# Designing a minibinder for a NIPSNAP family protein

The target was a NIPSNAP family containing protein from Pseudomonadota.

Target sequence: MLYDVRTYTCRAGTLKKHLSLYAQSGFDIQRHHLGEPLAYLQTETGNVNSYTHIWIYQNAADREQRRATLQRDPKWQDYLMESAQAGYLLSQETRLMVPTSFFKP

Starting binder sequence: SIDFAALTAAEAEAEQEKGLDRLREQIASGSLTEESVKEIFAYFVEGGAVSNDFLLYLEAMRLISDWRKRQ

Here is the predicted structure of the unmutated complex.
């Protein structure tokens, strides 16, 4: 199992607007291609302009295949265009992670 | 043509950065066309499956959108 842990930071005061845009225009499309996310969380304390979402794949090949179908979907490309025009997103951090031997979620 | 499936994430990101530079250069020189956009944009679509830097793709779309508004 491969976990893709992604944290995105928005411009101050725009996180709610960004998440609303994503919920309406991007989430169902992304979920269709990638499956159900493990988690979709906004930061409560610390960098409150950020959120974290986690996707699960069988392995790197599965991740590449499902991400390829996502990137080719015109509805996903439309969402990306809307997000680009809105300009809410500032930075991202991605970590590919695997479960420890003592706990498999 | 580049086989993005054979690249590491860092290599795919580097190729996408080259595509972004070409996009900026063609915008600045006035030589960008919808045909060249299609060719350059393929670097972001194909690379997006491998690349970990989603914001390169987003920046390319921002540049294309702004350019189209000026046409």

All structures and binding effects here, however plausible, were computed rather than measured.

## The central loop and its flanking helices

The first mutant combined A5R and S51V, both in binder loops. A5 had only grazed target E64, while S51, between helices 2 and 3, had made a backbone hydrogen bond to target R67. When binding was modeled, the result was a large loss relative to the starting design, which remained the incumbent, or best design so far. The mutant could not be placed reliably on the target. A branched valine may have distorted the loop, but neither edit was tested alone.

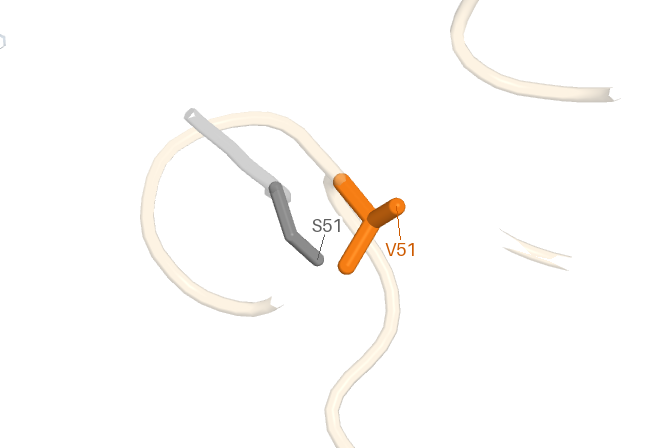
The S51V site, with the old side chain in gray and the new in orange; target residues, otherwise blue, were too distant to draw. Throughout, dashed lines are the polar contacts of just the one model drawn; the description keeps to bonds found in a majority of the models.

F41K, in binder helix 2, replaced a phenylalanine that had rested against target Q77. This edit raised predicted affinity, and the mutant became the incumbent. The lysine formed a hydrogen bond to Q77, and a polar side chain probably suited these surroundings better than a hydrophobic one.

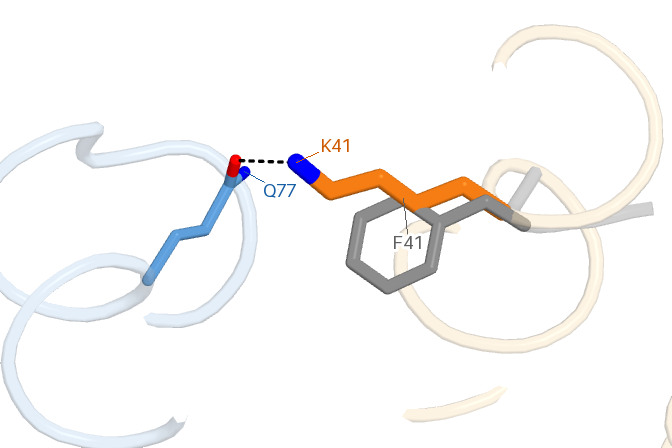
The F41K edit beside target Q77.

M61Q and R68Y both fell in binder helix 3, where M61 had packed against target Q77, L80 and M81, and R68 had just brushed M81. Modeling suggested that the pair greatly loosened binding, so the incumbent stayed. No dependable bound structure emerged. A polar amide may have been a poor partner for the target's leucine and methionine, although the tyrosine could also have contributed.

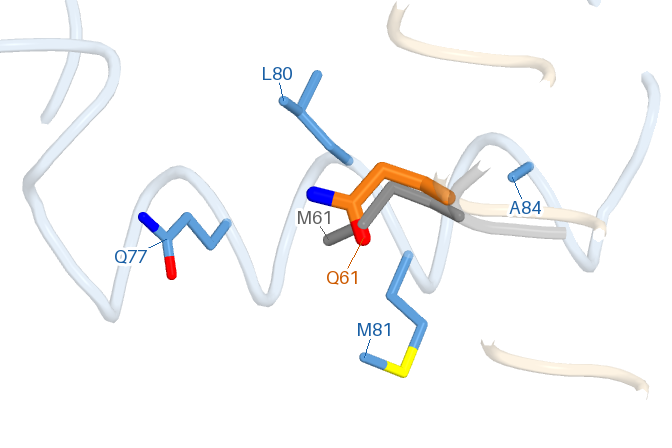
The M61Q edit with target Q77, L80, M81 and A84.

The next mutant paired N52D in the binder's central loop with L55F in helix 3. N52 had hydrogen-bonded to target R63, L55 had lain against target S91 and Q92, and each had made a backbone hydrogen bond to Q92. The predicted result was a gain in binding, and both edits were carried forward. D52 formed a salt bridge with R63 and backbone hydrogen bonds to target R6 and Q92. F55 lost its backbone bond but extended its packing to target L89 and L90. Pairing a carboxylate with arginine plausibly helped, though this mutant could not separate the edits.

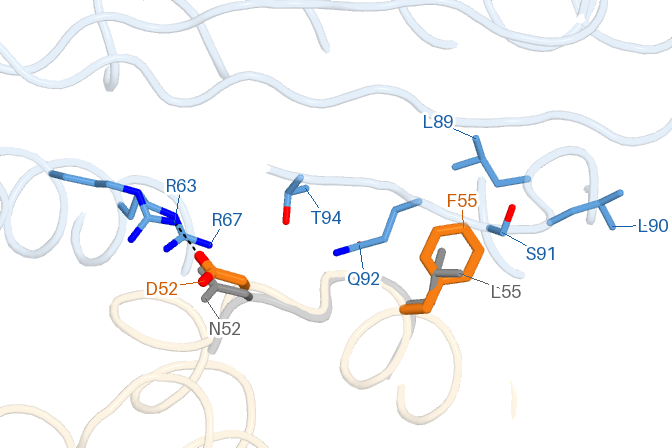
N52D and L55F with target residues including R63, L89, L90, S91 and Q92.

## Helix 3 and the residues leading into it

F54Q came with F55L, which restored the binder's original leucine. F54 had packed against target Y8 and L80, with a backbone hydrogen bond to Q92, and F55 had covered target L89 through Q92. Together the edits raised computed affinity, giving a new incumbent.

Q54 kept the L80 and Q92 contacts and hydrogen-bonded to target Q71, while L55 gave up target L90. Binder G48 gained a backbone bond to Q71 and D52 reached target T94, although binder A49 stopped packing against target E64 and R67. The aromatic ring at 55 was apparently dispensable, and position 54 may have benefited from a well-placed polar group.

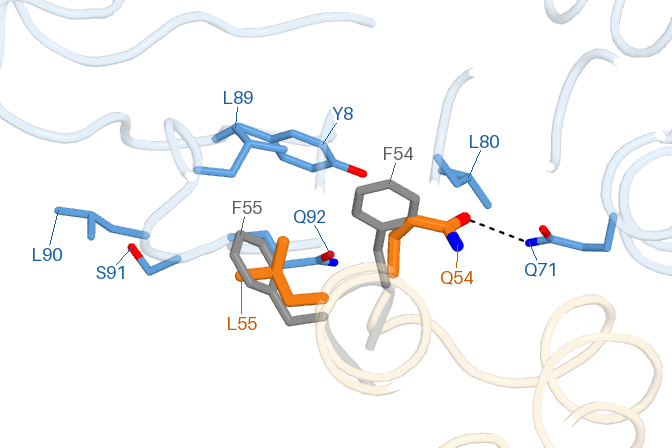
F54Q and F55L with target residues including Y8, Q71, L80, L89 and Q92.

Q54R and S65N altered two polar residues of binder helix 3. Q54 had contacted target Q71, L80 and Q92, and S65 had hydrogen-bonded to target Q85. The model pointed to much looser binding, and neither edit was kept. It gave no trustworthy arrangement of the two proteins. Arginine may have been too long, or repelled by nearby target R6, but the edit at 65 could also have been responsible.

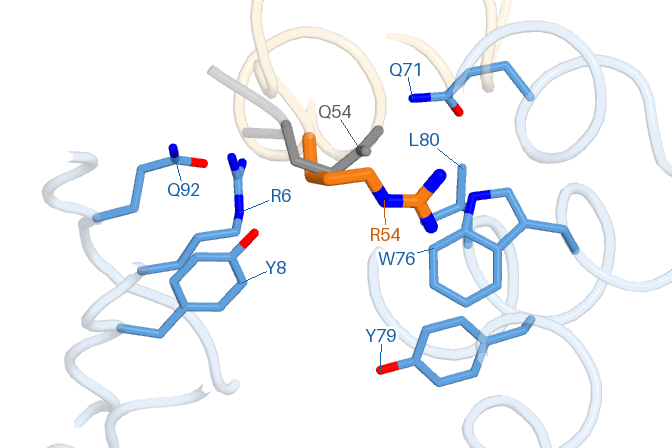
Q54R laid onto the earlier design's pose, among target residues including R6, Y8, Q71 and L80.

A5E and A49K put charges in place of two binder alanines. A5 had made slight contact with target E64, while A49, in helix 2, had sat against target A68 and made a backbone hydrogen bond to R67. Computed binding showed a large loss relative to the incumbent, which was retained. The bound position was too uncertain to assign contacts. Possibly lysine crowded a close approach between helices, or either new charge met a like charge on the target.

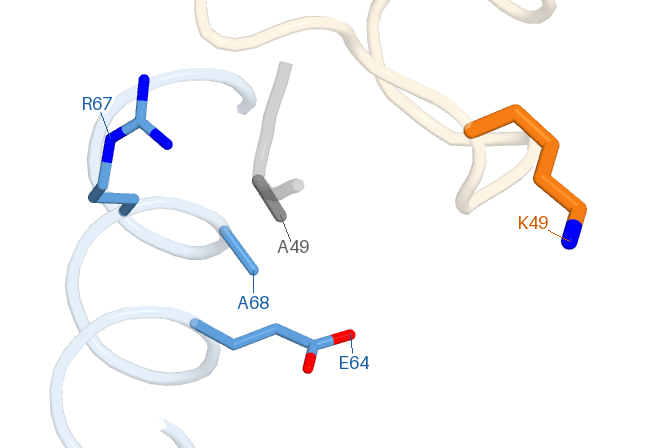
A49K laid onto the earlier design's pose, beside target E64, R67 and A68.

Q54M and L58M introduced two methionines into binder helix 3. Q54 had supplied a hydrogen bond to target Q71, and L58 had nestled against target L80, A84 and L89. The pair sharply lowered predicted affinity and was dropped. M54 packed against target Y8 and L80 without the Q71 bond, while M58 exchanged L80 for target S83. Binder G48, A49 and S51 lost backbone bonds to target Q71 or R67, and D52 gained a salt bridge to target R6 but approached the like-charged target D4. The methionines may thus have shifted the neighboring loop.

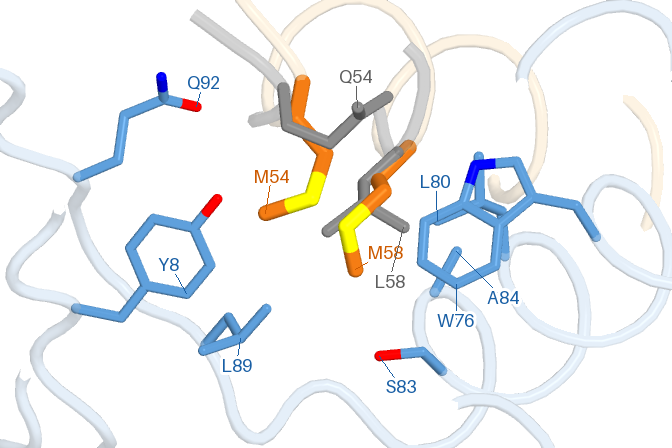
Q54M and L58M with target residues including Y8, L80, S83, A84 and L89.

D53E lengthened a binder loop residue that had scarcely touched target Q92. Modeling suggested far looser binding, so D53 stayed. No reliable complex was obtained, and the old contact did not explain so large an effect. Aspartate often caps the start of a helix, a role that glutamate might have filled less well.

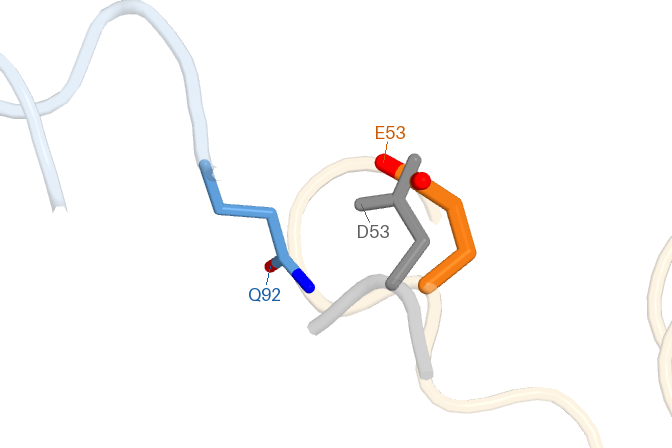
The D53E edit beside target Q92.

## The surface around target Y8 and Q92

Q16M and Q54T were made together. Q16, in binder helix 1, had no lasting contact with the target, whereas Q54 had touched target Q71, L80 and Q92. The prediction for binding was a gain, and this mutant became the incumbent.

M16 likewise made no steady contact, while T54 hydrogen-bonded to target Y8 and kept the backbone bond to Q92. Binder V45 gained packing against target Q77, and A49 against Q71, but binder K41 and G48 lost their hydrogen bonds to the target. A compact hydroxyl partner for Y8 seemed the likelier source of the gain, though an effect of M16 could not be excluded.

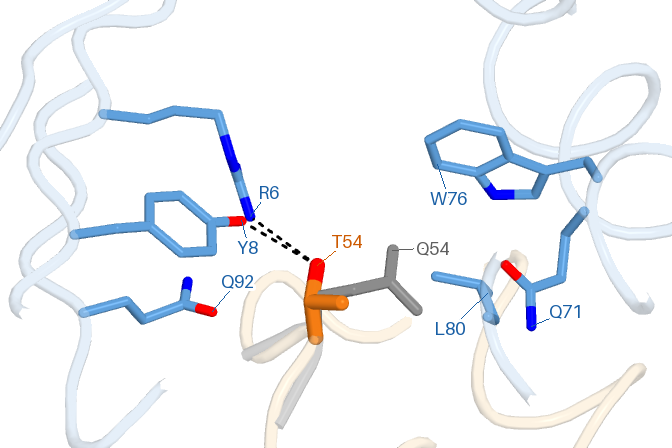
Q54T with target R6, Y8, Q71, W76, L80 and Q92.

T54Y alone replaced the binder threonine that had bonded to target Y8 and Q92. It lowered predicted affinity, and threonine was kept. The tyrosine packed against target Y8, W76 and L80 and retained the backbone bond to Q92, but lost the hydrogen bond to Y8. Extra packing apparently did not compensate for the threonine's polar fit.

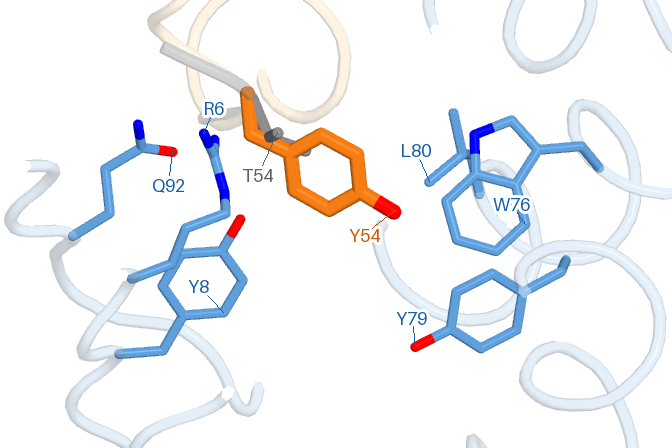
T54Y with target R6, Y8, W76, Y79, L80 and Q92.

D53M and T54S changed the entrance to binder helix 3, where D53 had grazed target Q92 and T54 had bonded to target Y8 and Q92. The model indicated much looser binding, leaving the incumbent in place. It could not position this mutant with confidence. Serine retained a hydroxyl, and D53E had already fared badly, so suspicion fell on losing the aspartate, although threonine's methyl group might also have mattered.

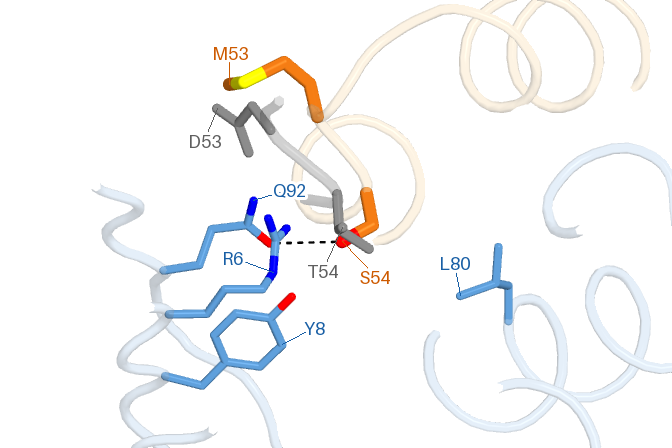
D53M and T54S with target R6, Y8, L80 and Q92.

D52H was paired with L55T. Binder D52 had held the salt bridge to target R63 and backbone bonds to R6 and Q92, while L55 had leaned on target S91. Predicted binding suffered a large loss, and both edits were discarded. H52 lay against target E64 and R67 instead, with a backbone bond to R67, and T55 hydrogen-bonded to Q92. Contacts from binder T54, L58 and S65 to target Y8, A84 and Q85, respectively, disappeared, suggesting that helix 3 had shifted along with the loop.

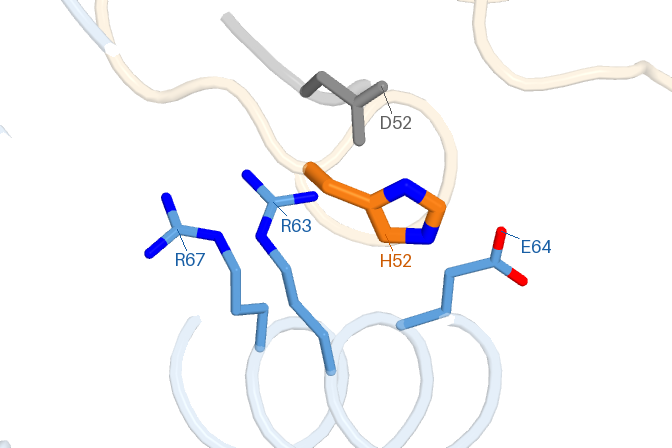
D52H with target R63, E64 and R67, the old binder laid onto the new pose.

## The helical face and the binder's loops

L58M and S65W both lay in binder helix 3. L58 had packed against target L80 and A84, and S65 had hydrogen-bonded to target Q85. These edits lowered computed affinity and were not kept. M58 added target S83 and L89 to its contacts, and W65 lay against target M81 and Q85. However, the Q85 hydrogen bond vanished, as did the one from binder T54 to target Y8. Broader packing again seemed a poor exchange for polar contacts.

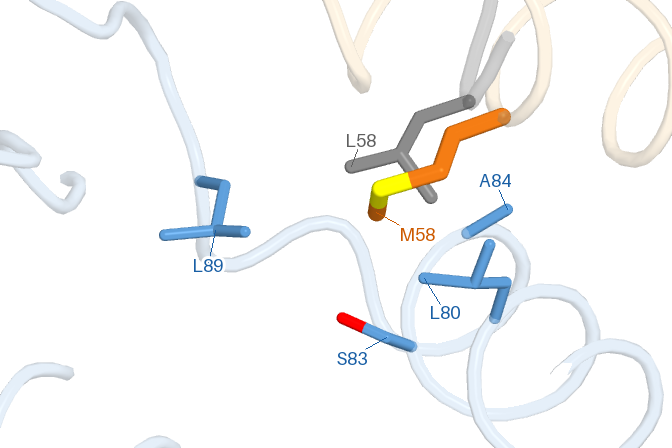
L58M with target L80, S83, A84 and L89.

K41M removed a charge from binder helix 2, at a residue that no longer had a steady target contact. The modeled complex suggested much looser binding, so lysine stayed. M41 made no steady contact either. Binder V45 and A49 lost packing against target Q77 and Q71, respectively, G48 regained a backbone bond to target R67, and D52 drew near target R6 and D4. Local contacts did not explain the loss, but lysine had now outperformed two hydrophobic residues, perhaps through its charge or affinity for water.

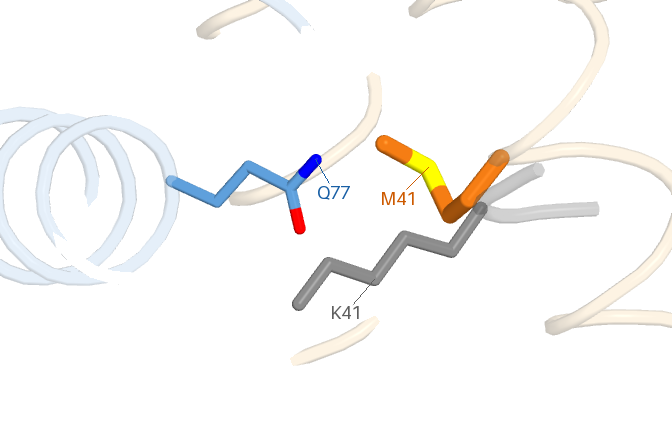
The K41M edit beside target Q77.

V45N, in binder helix 2, came with T54K. V45 had packed against target Q71, R72 and Q77, and T54 had bonded to target Y8 and Q92. The computed result was a loss of binding, and the incumbent stood. N45 kept only Q77, adding a hydrogen bond to it, while K54 lost the Y8 bond and lay against target L80. Binder D52 again approached target R6 and D4. Either reduced packing at 45 or the long, charged side chain at 54 could have accounted for the loss.

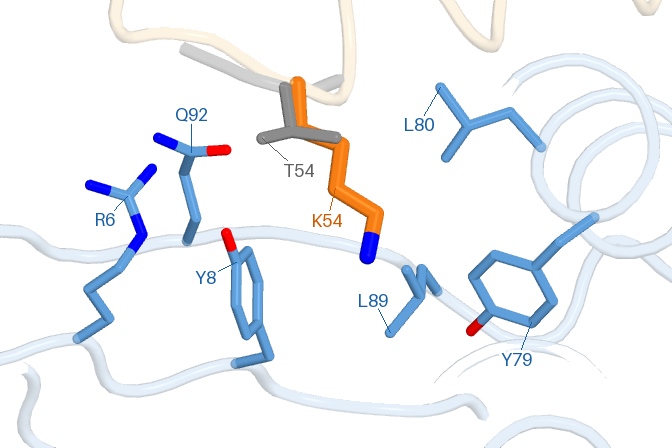
T54K with target R6, Y8, Y79, L80, L89 and Q92.

D52N restored the binder's original loop residue in place of the aspartate paired with target R63. The reversal lowered predicted affinity, so D52 was retained. N52 hydrogen-bonded to R63, kept the backbone bonds to target R6 and Q92, and added packing and a backbone bond to target T94. This single edit supported the inference that the salt bridge was worth more than the added neutral contacts.

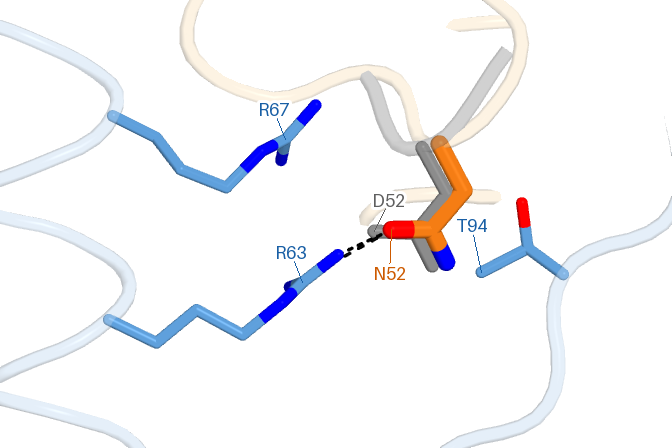
D52N with target R63, R67 and T94.

A5S added a hydroxyl in the binder's N-terminal loop, where A5 had no persistent target contact. The modeled complex suggested essentially unchanged binding, and the incumbent was kept. Serine found no steady partner either, so this small edit probably had little influence on the interface.

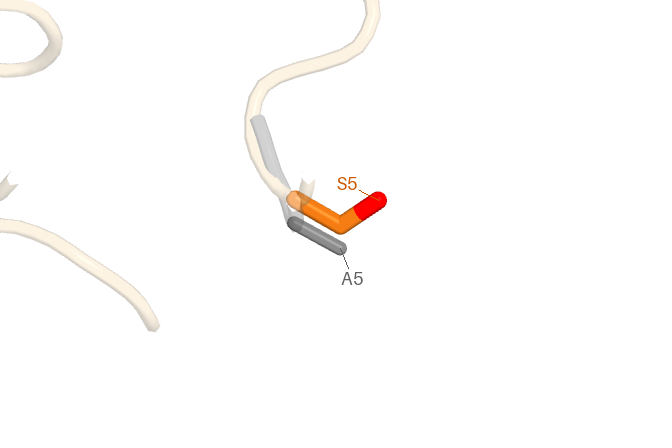
The A5S site, with no target residue near enough to draw.

## The interface as a whole

The best design carried Q16M, F41K, N52D and F54T relative to the start. It was predicted to bind far better than the starting design, and its interface was modeled with confidence.

Final binder sequence: SIDFAALTAAEAEAEMEKGLDRLREQIASGSLTEESVKEIKAYFVEGGAVSDDTLLYLEAMRLISDWRKRQ

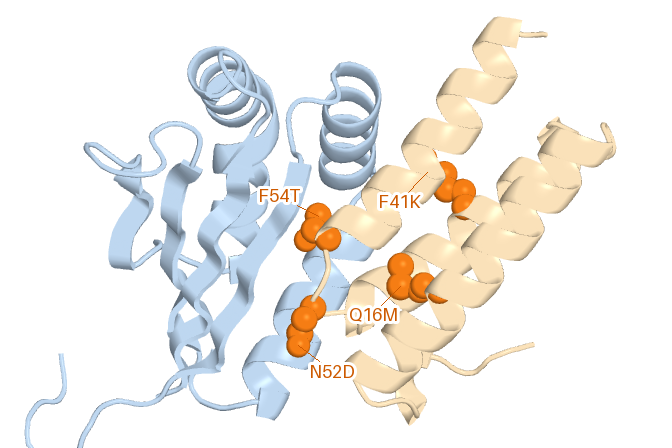
The final complex, with the target in pale blue, the binder in pale orange and side chains differing from the start as orange spheres.

The predictions favored a polar anchor where the binder's central loop entered helix 3. This meant aspartate at 52 to pair with target R63, a compact threonine at 54 to hydrogen-bond with target Y8, and backbone bonds from S51, D52 and T54 to target R67, R6 and Q92.

Around that anchor, the favored binder used aliphatic side chains of modest size. V45 and A49 met the target surface formed by A68, Q71, R72 and Q77, while L55, L58 and M61, joined by the aromatic Y57, covered target S91, L80, A84 and M81. Binder E46 added a salt bridge to target R72, and S65 a hydrogen bond to target Q85. These positions were edited only in pairs or not at all, so their individual needs were less certain.

The predictions also favored keeping binder K41 and D53, despite their scant contact with the target. They disfavored removing the negative charge at 52, along with mutants carrying bulky or positively charged residues at 54 and those that traded the anchor's polar contacts for broader packing.